# A helical minibinder against a VOC domain-containing protein

The binder covers a patch of strands on a VOC domain-containing protein, along with the neighboring loops and a short helical stretch. The surface mixes exposed hydrophobic side chains with polar and acidic ones. The binder has 88 residues and meets this patch with its first two helices.

Target sequence: MDWTLEVVVLPVSDIDRSVAFYRDKLGFHLDHDTTNEHMHVVQLTPTGSGCSIVIGNLPSQTEMAPGSMRGLQLVVADAAAARQELLDRGVEVSEITVFGERDGELSSDSPIPTAIRGRSSRSRRGRRSR

Starting binder sequence: GLSRRKRRRLARLRGLMNLFIEAFMRVPGEDLEDFARSIVEVFREISKDKELVREFSKRLIKAMRAKGVSEKVIEEIEEEMEEIVEEI

Computed backbone of the complex, before any changes:
């Protein structure tokens, strides 16, 4: 059985600020951002991911305490490069630990506590020889 | 390529559709009609696939009946969903 996790709802306190963070700071693709008299719903997808996040004010979203989710991780090929790029964009990231479980953590500016982790050389399908 | 990109786009829309139905089931009865119309308005803006719109229409109508929305309103919504399909 090959499951896919396709959508995760993130409970945030400020939709517009969260959209700006994920789109402008983290570089997520903005799939949909829709507003009318009764709802504001935004779907964003990290580049290269098959899983999207949804933020907004639907009833099911407002039942969760803002910022209450834990354990999110974003994985990149080069965590040090990603940390520097984020710092250049004004996003503080904790110190990157070499060979540790956490390579970095986004500052409190992140709507949801989120770790940044580098992909190990073994997990990149990285064969040294053919 | 194009088939894979289209499948990913449809999966995201289907995910959003499922969230809309879930939310509708939690709305108080006095707000059901307005909420249903708001979802339809959103779907008109974002949907590019006739089959997905038909799937959504079927599920929304079933949800409206389950929540006791009047058949007159359901018929109006169904007609609007058919218009969306024709616009695609």
């Amino acid at each position: 059985m090959d499951w896919t996790l396709e959508v995760v709802v993130l409970p945030v306190s400020d939709i517009d600020r969260s959209v700006a963070f994920y789109r402008d700071k983290l570089g997520f693709h903005l799939d949909h951002d829709t507003t009318n008299e009764h709802m504001h719903v935004v779907q964003l997808t990290p580049t290269g991911s098959g899983c999207s996040i949804v933020i907004g004010n639907l009833p099911s979203q407002t039942e969760m305490a803002p910022g209450s989710m834990r354990g999110l991780q974003l994985v990149v090929a080069d965590a040090a490069a990603a940390r520097q790029e984020l710092l250049d964009r004004g996003v503080e990231v904790s110190e990157i630990t070499v060979f540790g479980e956490r390579d970095g953590e986004l500052s409190s500016d992140s709507p949801i506590p989120t770790a940044i982790r580098g992909r190990s050389s073994r997990s990149r399908r990285g064969r040294r020889s053919r | 390529g194009l088939s894979r990109r289209k499948r990913r786009r449809l999966a995201r829309l289907r995910g959003l559709m499922n969230l809309f139905i879930e939310a509708f089931m939690r709305v108080p009865g006095e707000d059901l009609e307005d909420f249903a119309r708001s979802i339809v308005e959103v779907f008109r803006e974002i949907s590019k696939d006739k089959e997905l719109v038909r799937e959504f229409s079927k599920r929304l109508i079933k949800a409206m009946r389950a929540k006791g929305v009047s058949e007159k309103v359901i018929e109006e919504i169904e007609e609007e969903m058919e218009e969306i399909v024709e616009e695609i």

All structures here are computed, and each effect on binding reflects a model's assessment of the predicted interface, with nothing measured.

At the start, helix 1 of the binder runs from R12, near the target's D31 and Q43, past the hydrophobic V9, V41 and V54, to R26, which pairs with the target's E63. Helix 2 lies along the target's H32, T34, N36, H38 and M39. Each design adds mutations to the running best, initially the starting binder, and is compared with it. Mutations always refer to the binder.

## Helix 2 along the target's N36, and the early turns of helix 1

S38Q with V42T is predicted to destabilize the complex. Glutamine still hydrogen bonds to the target's N36 and touches H38, but threonine keeps only the T34 contact, giving up the one valine made with M39. The binder's A23 and F35 also come away from the target's P59. Weaker hydrophobic packing may be the cost, though the two mutations cannot be separated.

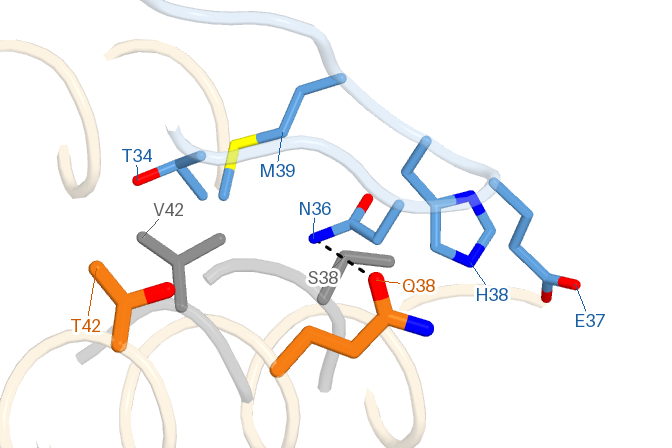
S38Q and V42T near the target's T34, N36, H38 and M39, with old side chains in gray, new ones in orange and target residues in blue. These views use one predicted model apiece and draw its polar contacts as dashes; only those that persist from model to model count as bonds in the text.

G15F and V42Y leave predicted stability about the same. Where glycine only grazed the target's V7, phenylalanine reaches V7, V9 and V54. However, the binder's L19 loses V9 and V54, so the ring seems to take over existing packing. Tyrosine touches the target's T34 but not M39. The starting binder remains the running best.

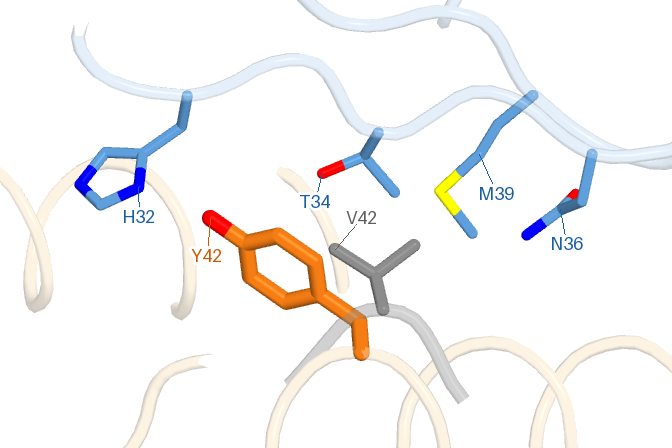
V42Y beside the target's H32, T34, N36 and M39.

Combining L13A with S38G also makes no appreciable difference to predicted stability. Alanine drops leucine's contact with the target's H32. Glycine no longer rests against the target's H38 but keeps the backbone hydrogen bond to N36, and the binder's D34 gains a backbone hydrogen bond to H38. Neither original side chain appears essential, and the pair is not retained.

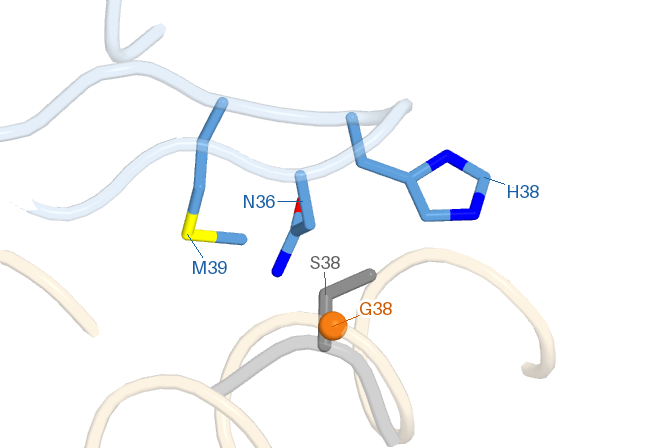
S38G near the target's N36, H38 and M39.

R12K together with S38G is predicted to stabilize the complex. Arginine formed a salt bridge with the target's D31 and a backbone hydrogen bond to Q43. Lysine instead lies against E6, V7 and Q43 and hydrogen bonds to S52 and the backbone of G50, a good setting for an amino group on a flexible chain. The binder's R8 gains a salt bridge to the target's E6, while G38 behaves as before. Since S38G brought no gain alongside L13A, lysine is the likelier contributor, though it is not tested alone. This design becomes the running best.

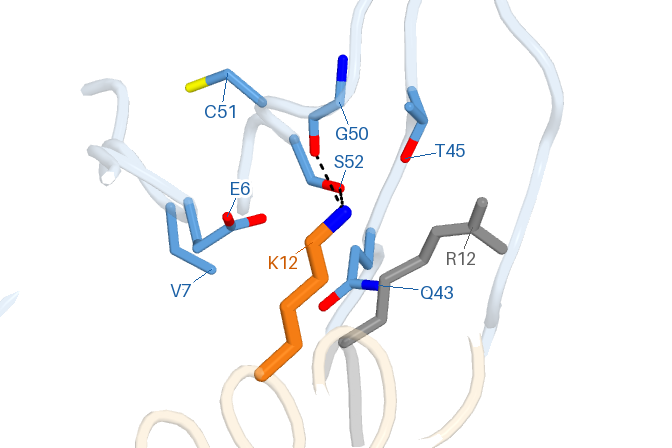
R12K among the target's E6, V7, Q43, G50 and S52.

## Around the target's P59 and H38

The combination of A23S, D34S and V42G brings a predicted stabilization. Serine 23 keeps alanine's contacts with the target's L58 and P59 and adds hydrogen bonds to S60, including its backbone. Serine 34 retains the backbone hydrogen bond to the target's H38, while glycine 42 gives up most of valine's contact with T34 and M39. The binder's F35 trades the target's M39 for L58. The added hydroxyl at 23 is a plausible source of the gain, but credit stays with the group, and all three mutations are carried forward.

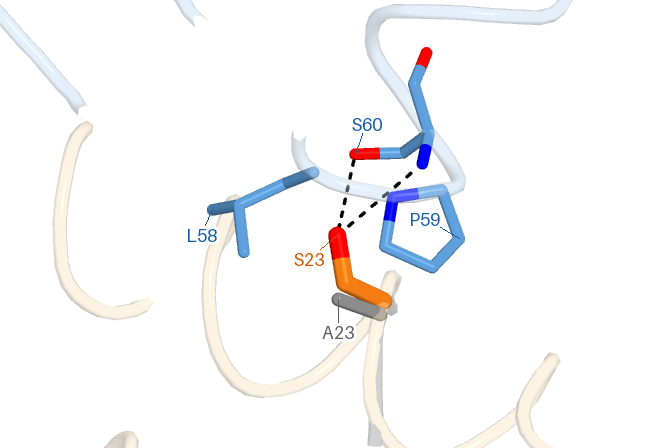
A23S beside the target's L58, P59 and S60.

R8K, F35Y and G42P are predicted to destabilize the complex strongly. Lysine preserves the salt bridge to the target's E6 but loses arginine's packing and hydrogen bond at G50. Tyrosine keeps the target's P59 and exchanges H38 and L58 for M39. Proline touches the target's T34, yet it lacks a backbone amide hydrogen and may distort helix 2. Any of these could contribute, and none is kept.

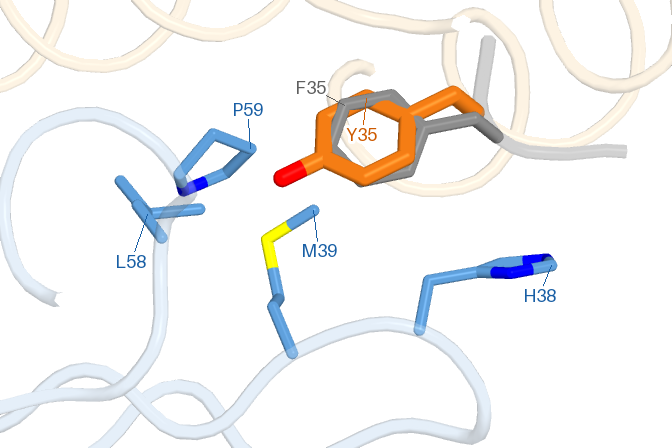
F35Y near the target's H38, M39, L58 and P59.

A large predicted destabilization also follows from F35W with G38R. Tryptophan stays on the target's L58 and P59 and shifts from H38 to M39. Arginine leans on H38, but glycine's backbone hydrogen bond to the target's N36 disappears, as does the one from the binder's S34 to H38. The added bulk probably keeps helix 2 from approaching closely enough for these bonds.

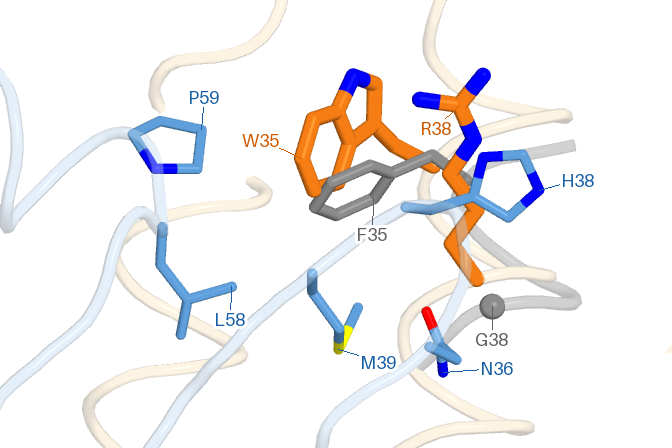
F35W and G38R with the target's N36, H38, M39, L58 and P59.

## The strands around the target's H32 and V41

Making E41A, G42A and I46V together destabilizes the predicted complex. Alanine 41 hardly reaches the target's N36, which glutamate lay against. Alanine 42 is as marginal as glycine was, and valine still touches the target's H32. On helix 1, L16 loses the target's V54 and F20 loses V41, suggesting a small shift in how the binder sits. The running best is unchanged.

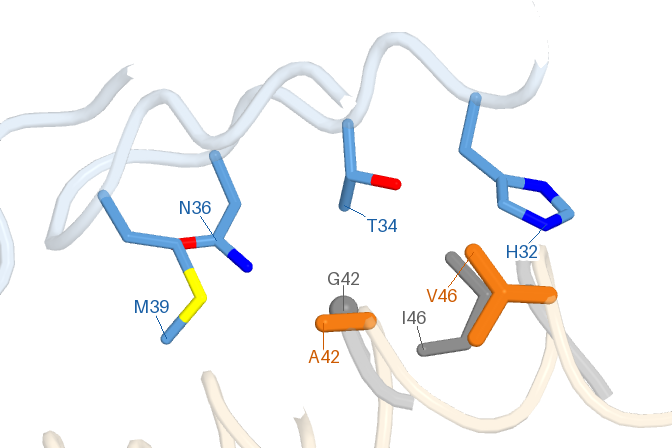
G42A and I46V facing the target's H32, T34, N36 and M39.

With L16A, V27L and I46V, the predicted complex is much less stable. Alanine 16 touches the target's H32 in place of V54, and valine 46 only skims H32. Leucine 27 makes fuller contact with the target's P59 than valine did. The binder's R8 loses its salt bridge to the target's E6, although K12 gains one. Shortening two hydrophobic side chains over the strands may outweigh the added contact at P59.

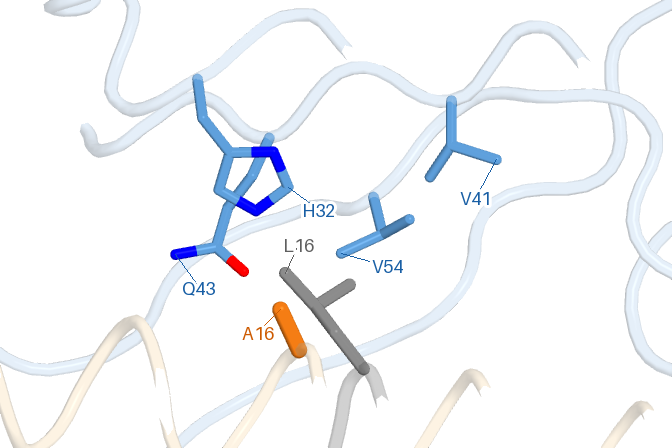
L16A near the target's H32, V41, Q43 and V54.

L16R paired with S34F is predicted to be destabilizing. Arginine contacts the target's V41 instead of V54, bringing a charge onto a largely nonpolar surface. Phenylalanine keeps the backbone hydrogen bond to the target's H38 and adds packing there. Meanwhile the binder's F20 loses the target's V41, and S23 loses L58. The arginine may crowd its neighbor, but its effect is not isolated.

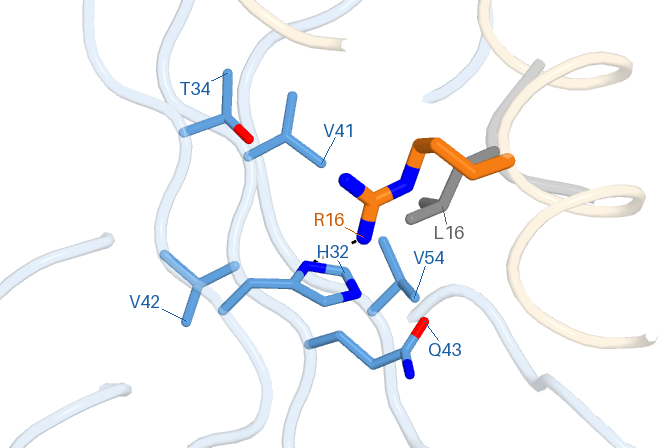
L16R among the target's H32, V41, Q43 and V54.

E22Q, R26N and I46N lower the predicted stability of the complex. Position 22 had only a faint contact with the target's S60 to lose. Asparagine 26, short and neutral, gives up arginine's salt bridge to the target's E63 and its packing along P59 and S60. Asparagine 46 stays on the target's H32 and adds a hydrogen bond to the D33 backbone. That bond apparently does not offset the losses, which include the salt bridge from the binder's R8 to the target's E6.

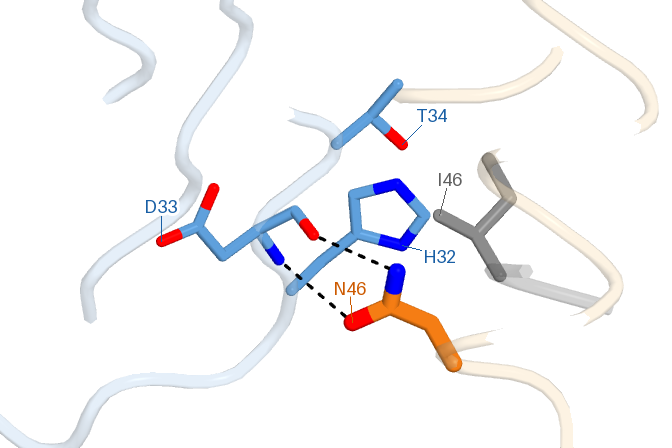
I46N beside the target's H32, D33 and T34.

F20Y with I46A is also predicted to destabilize the complex. Tyrosine retains phenylalanine's contacts with the target's M39, V41 and L58 and adds hydrogen bonds to H32 and T34, while alanine still touches H32. Farther away, the binder's R8 loses its salt bridge to the target's E6, and K12 loses V7. Accommodating the hydroxyl, or shrinking position 46, may unsettle that end of helix 1.

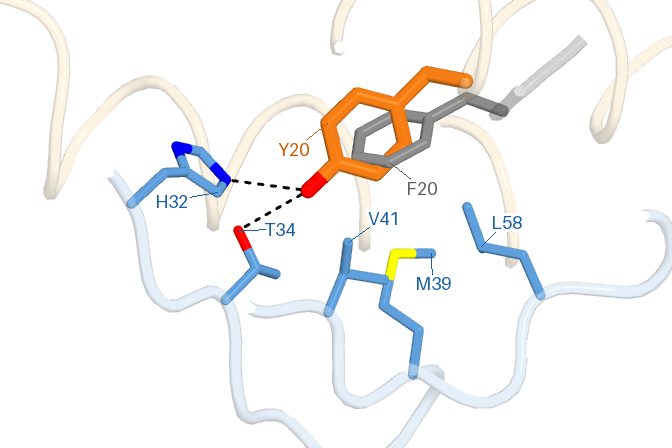
F20Y with the target's H32, T34, M39, V41 and L58.

For F20M and R44A, the prediction is a more stable complex. Methionine touches only the target's M39, leaving V41 and L58, and neither residue at 44 has a lasting contact with the target. The binder's E45 and I46 now reach the target's T34, though L16, S23 and E41 each lose some packing. A flexible methionine might let the helices settle better, and alanine favors helix formation, but the contacts do not clearly explain the gain. Both mutations join the running best.

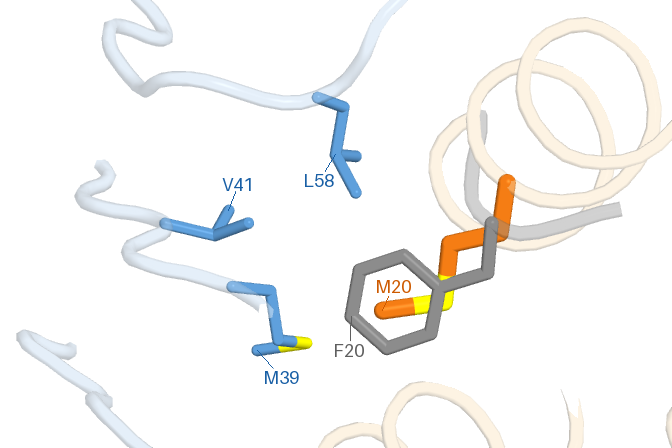
F20M near the target's M39, V41 and L58.

## The ends of helix 1, at the target's E6 and E63

K12D with V27L is predicted to destabilize the complex sharply. Aspartate hydrogen bonds to the target's Q43, but it loses lysine's bonds to G50 and S52 and places a negative charge near the acidic E6. Leucine 27 again rests on the target's P59. Charge repulsion and lost bonds make position 12 the likelier cause, although V27L has now appeared in two strongly destabilized designs.

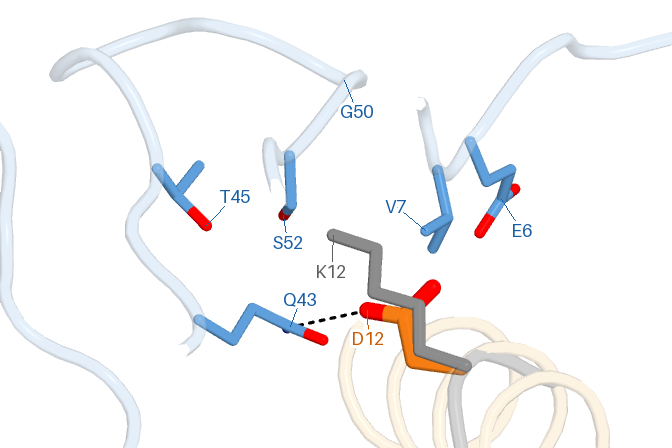
K12D among the target's E6, V7, Q43, G50 and S52.

K12Q and S23L give a large predicted destabilization as well. The binder cannot be placed on the target with confidence, so no new contacts can be read. The mutations remove both the lysine that bonded to the target's G50 and S52 and the hydroxyl that bonded to S60. Disturbing two separate anchors could explain the result.

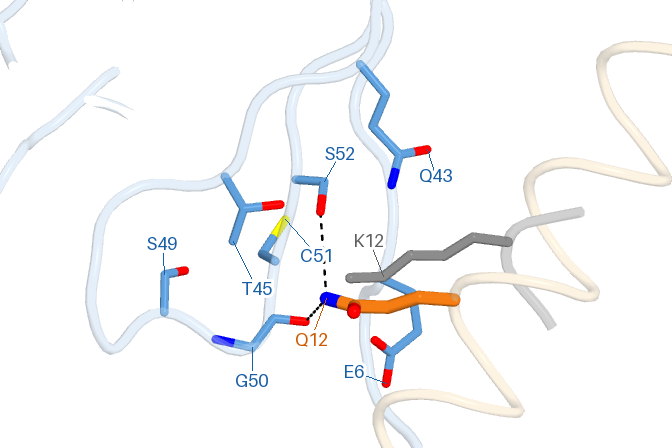
K12Q near the target's E6, Q43, G50 and S52.

Predicted stability is essentially unchanged by R26K with I88L. Lysine reproduces arginine's salt bridge to the target's E63 and its packing against P59 and E63, so either long, basic side chain seems to serve. Position 88 makes no persistent contact before or after. The running best stays as it is.

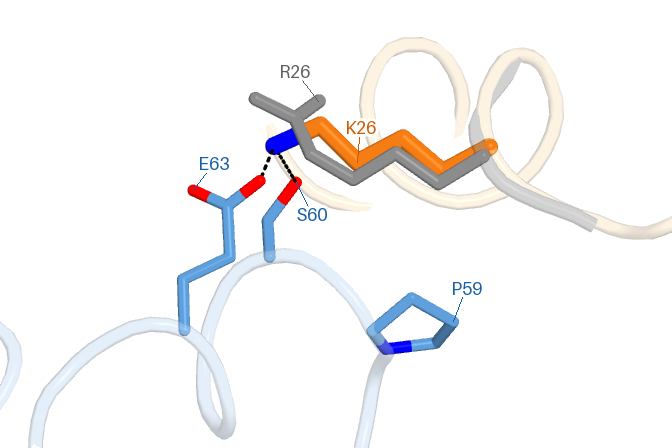
R26K beside the target's P59, S60 and E63.

K12R combined with R26Y destabilizes the complex in the prediction. Arginine 12 keeps the hydrogen bonds to the target's G50 and S52 and forms a salt bridge with E6, but the binder's R8 loses its own bond to the G50 backbone. Tyrosine lies along the target's P59, S60 and E63 without a charge to pair with E63. The missing salt bridge, crowding between the arginines, or both may be responsible.

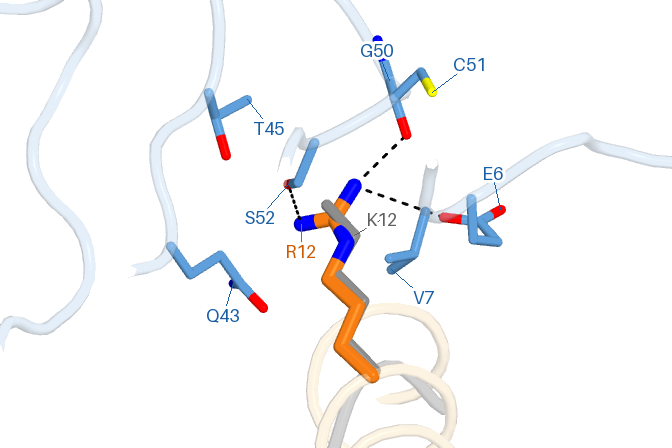
K12R among the target's E6, V7, Q43, G50 and S52.

## The whole interface

The best design overall carries R12K, F20M, A23S, D34S, S38G, V42G and R44A. Its complex is predicted to be far more stable than the starting one, and its interface is modelled with confidence.

Final binder sequence: GLSRRKRRRLAKLRGLMNLMIESFMRVPGEDLESFARGIVEGFAEISKDKELVREFSKRLIKAMRAKGVSEKVIEEIEEEMEEIVEEI

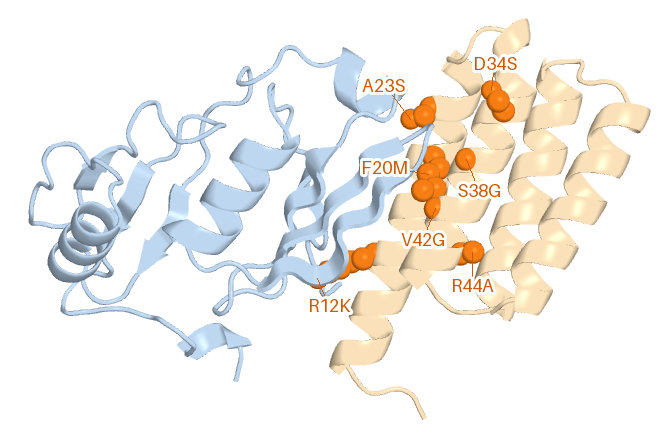
The whole final complex, with the target in pale blue, the binder in pale orange and side chains that differ from the start as orange spheres.

Because the mutations come in groups, preferences at single positions are inferences. The predictions favor basic side chains at both ends of helix 1: R8 and K12 at the target's E6, G50 and S52, and arginine or lysine at 26 for E63. Between them, they favor serine at 23 to bond with the target's S60, and hydrophobic binder residues, with L19 against L58 and Q61 and M20 against M39.

On helix 2, the predictions favor small residues at 34, 38 and 42, with backbone hydrogen bonds from 34 and 38 to the target's H38 and N36. The binder's F35 covers the target's L58 and P59, while E45 rests against T34 and I46 against H32 and T34.

The predictions weigh against an acidic or neutral residue at 12, loss of the charge at 26, larger rings at 35, long side chains at 38, proline at 42, and replacing L16 or shortening I46. They favor keeping the polar anchors and the close approach of helix 2 over simply adding contacts.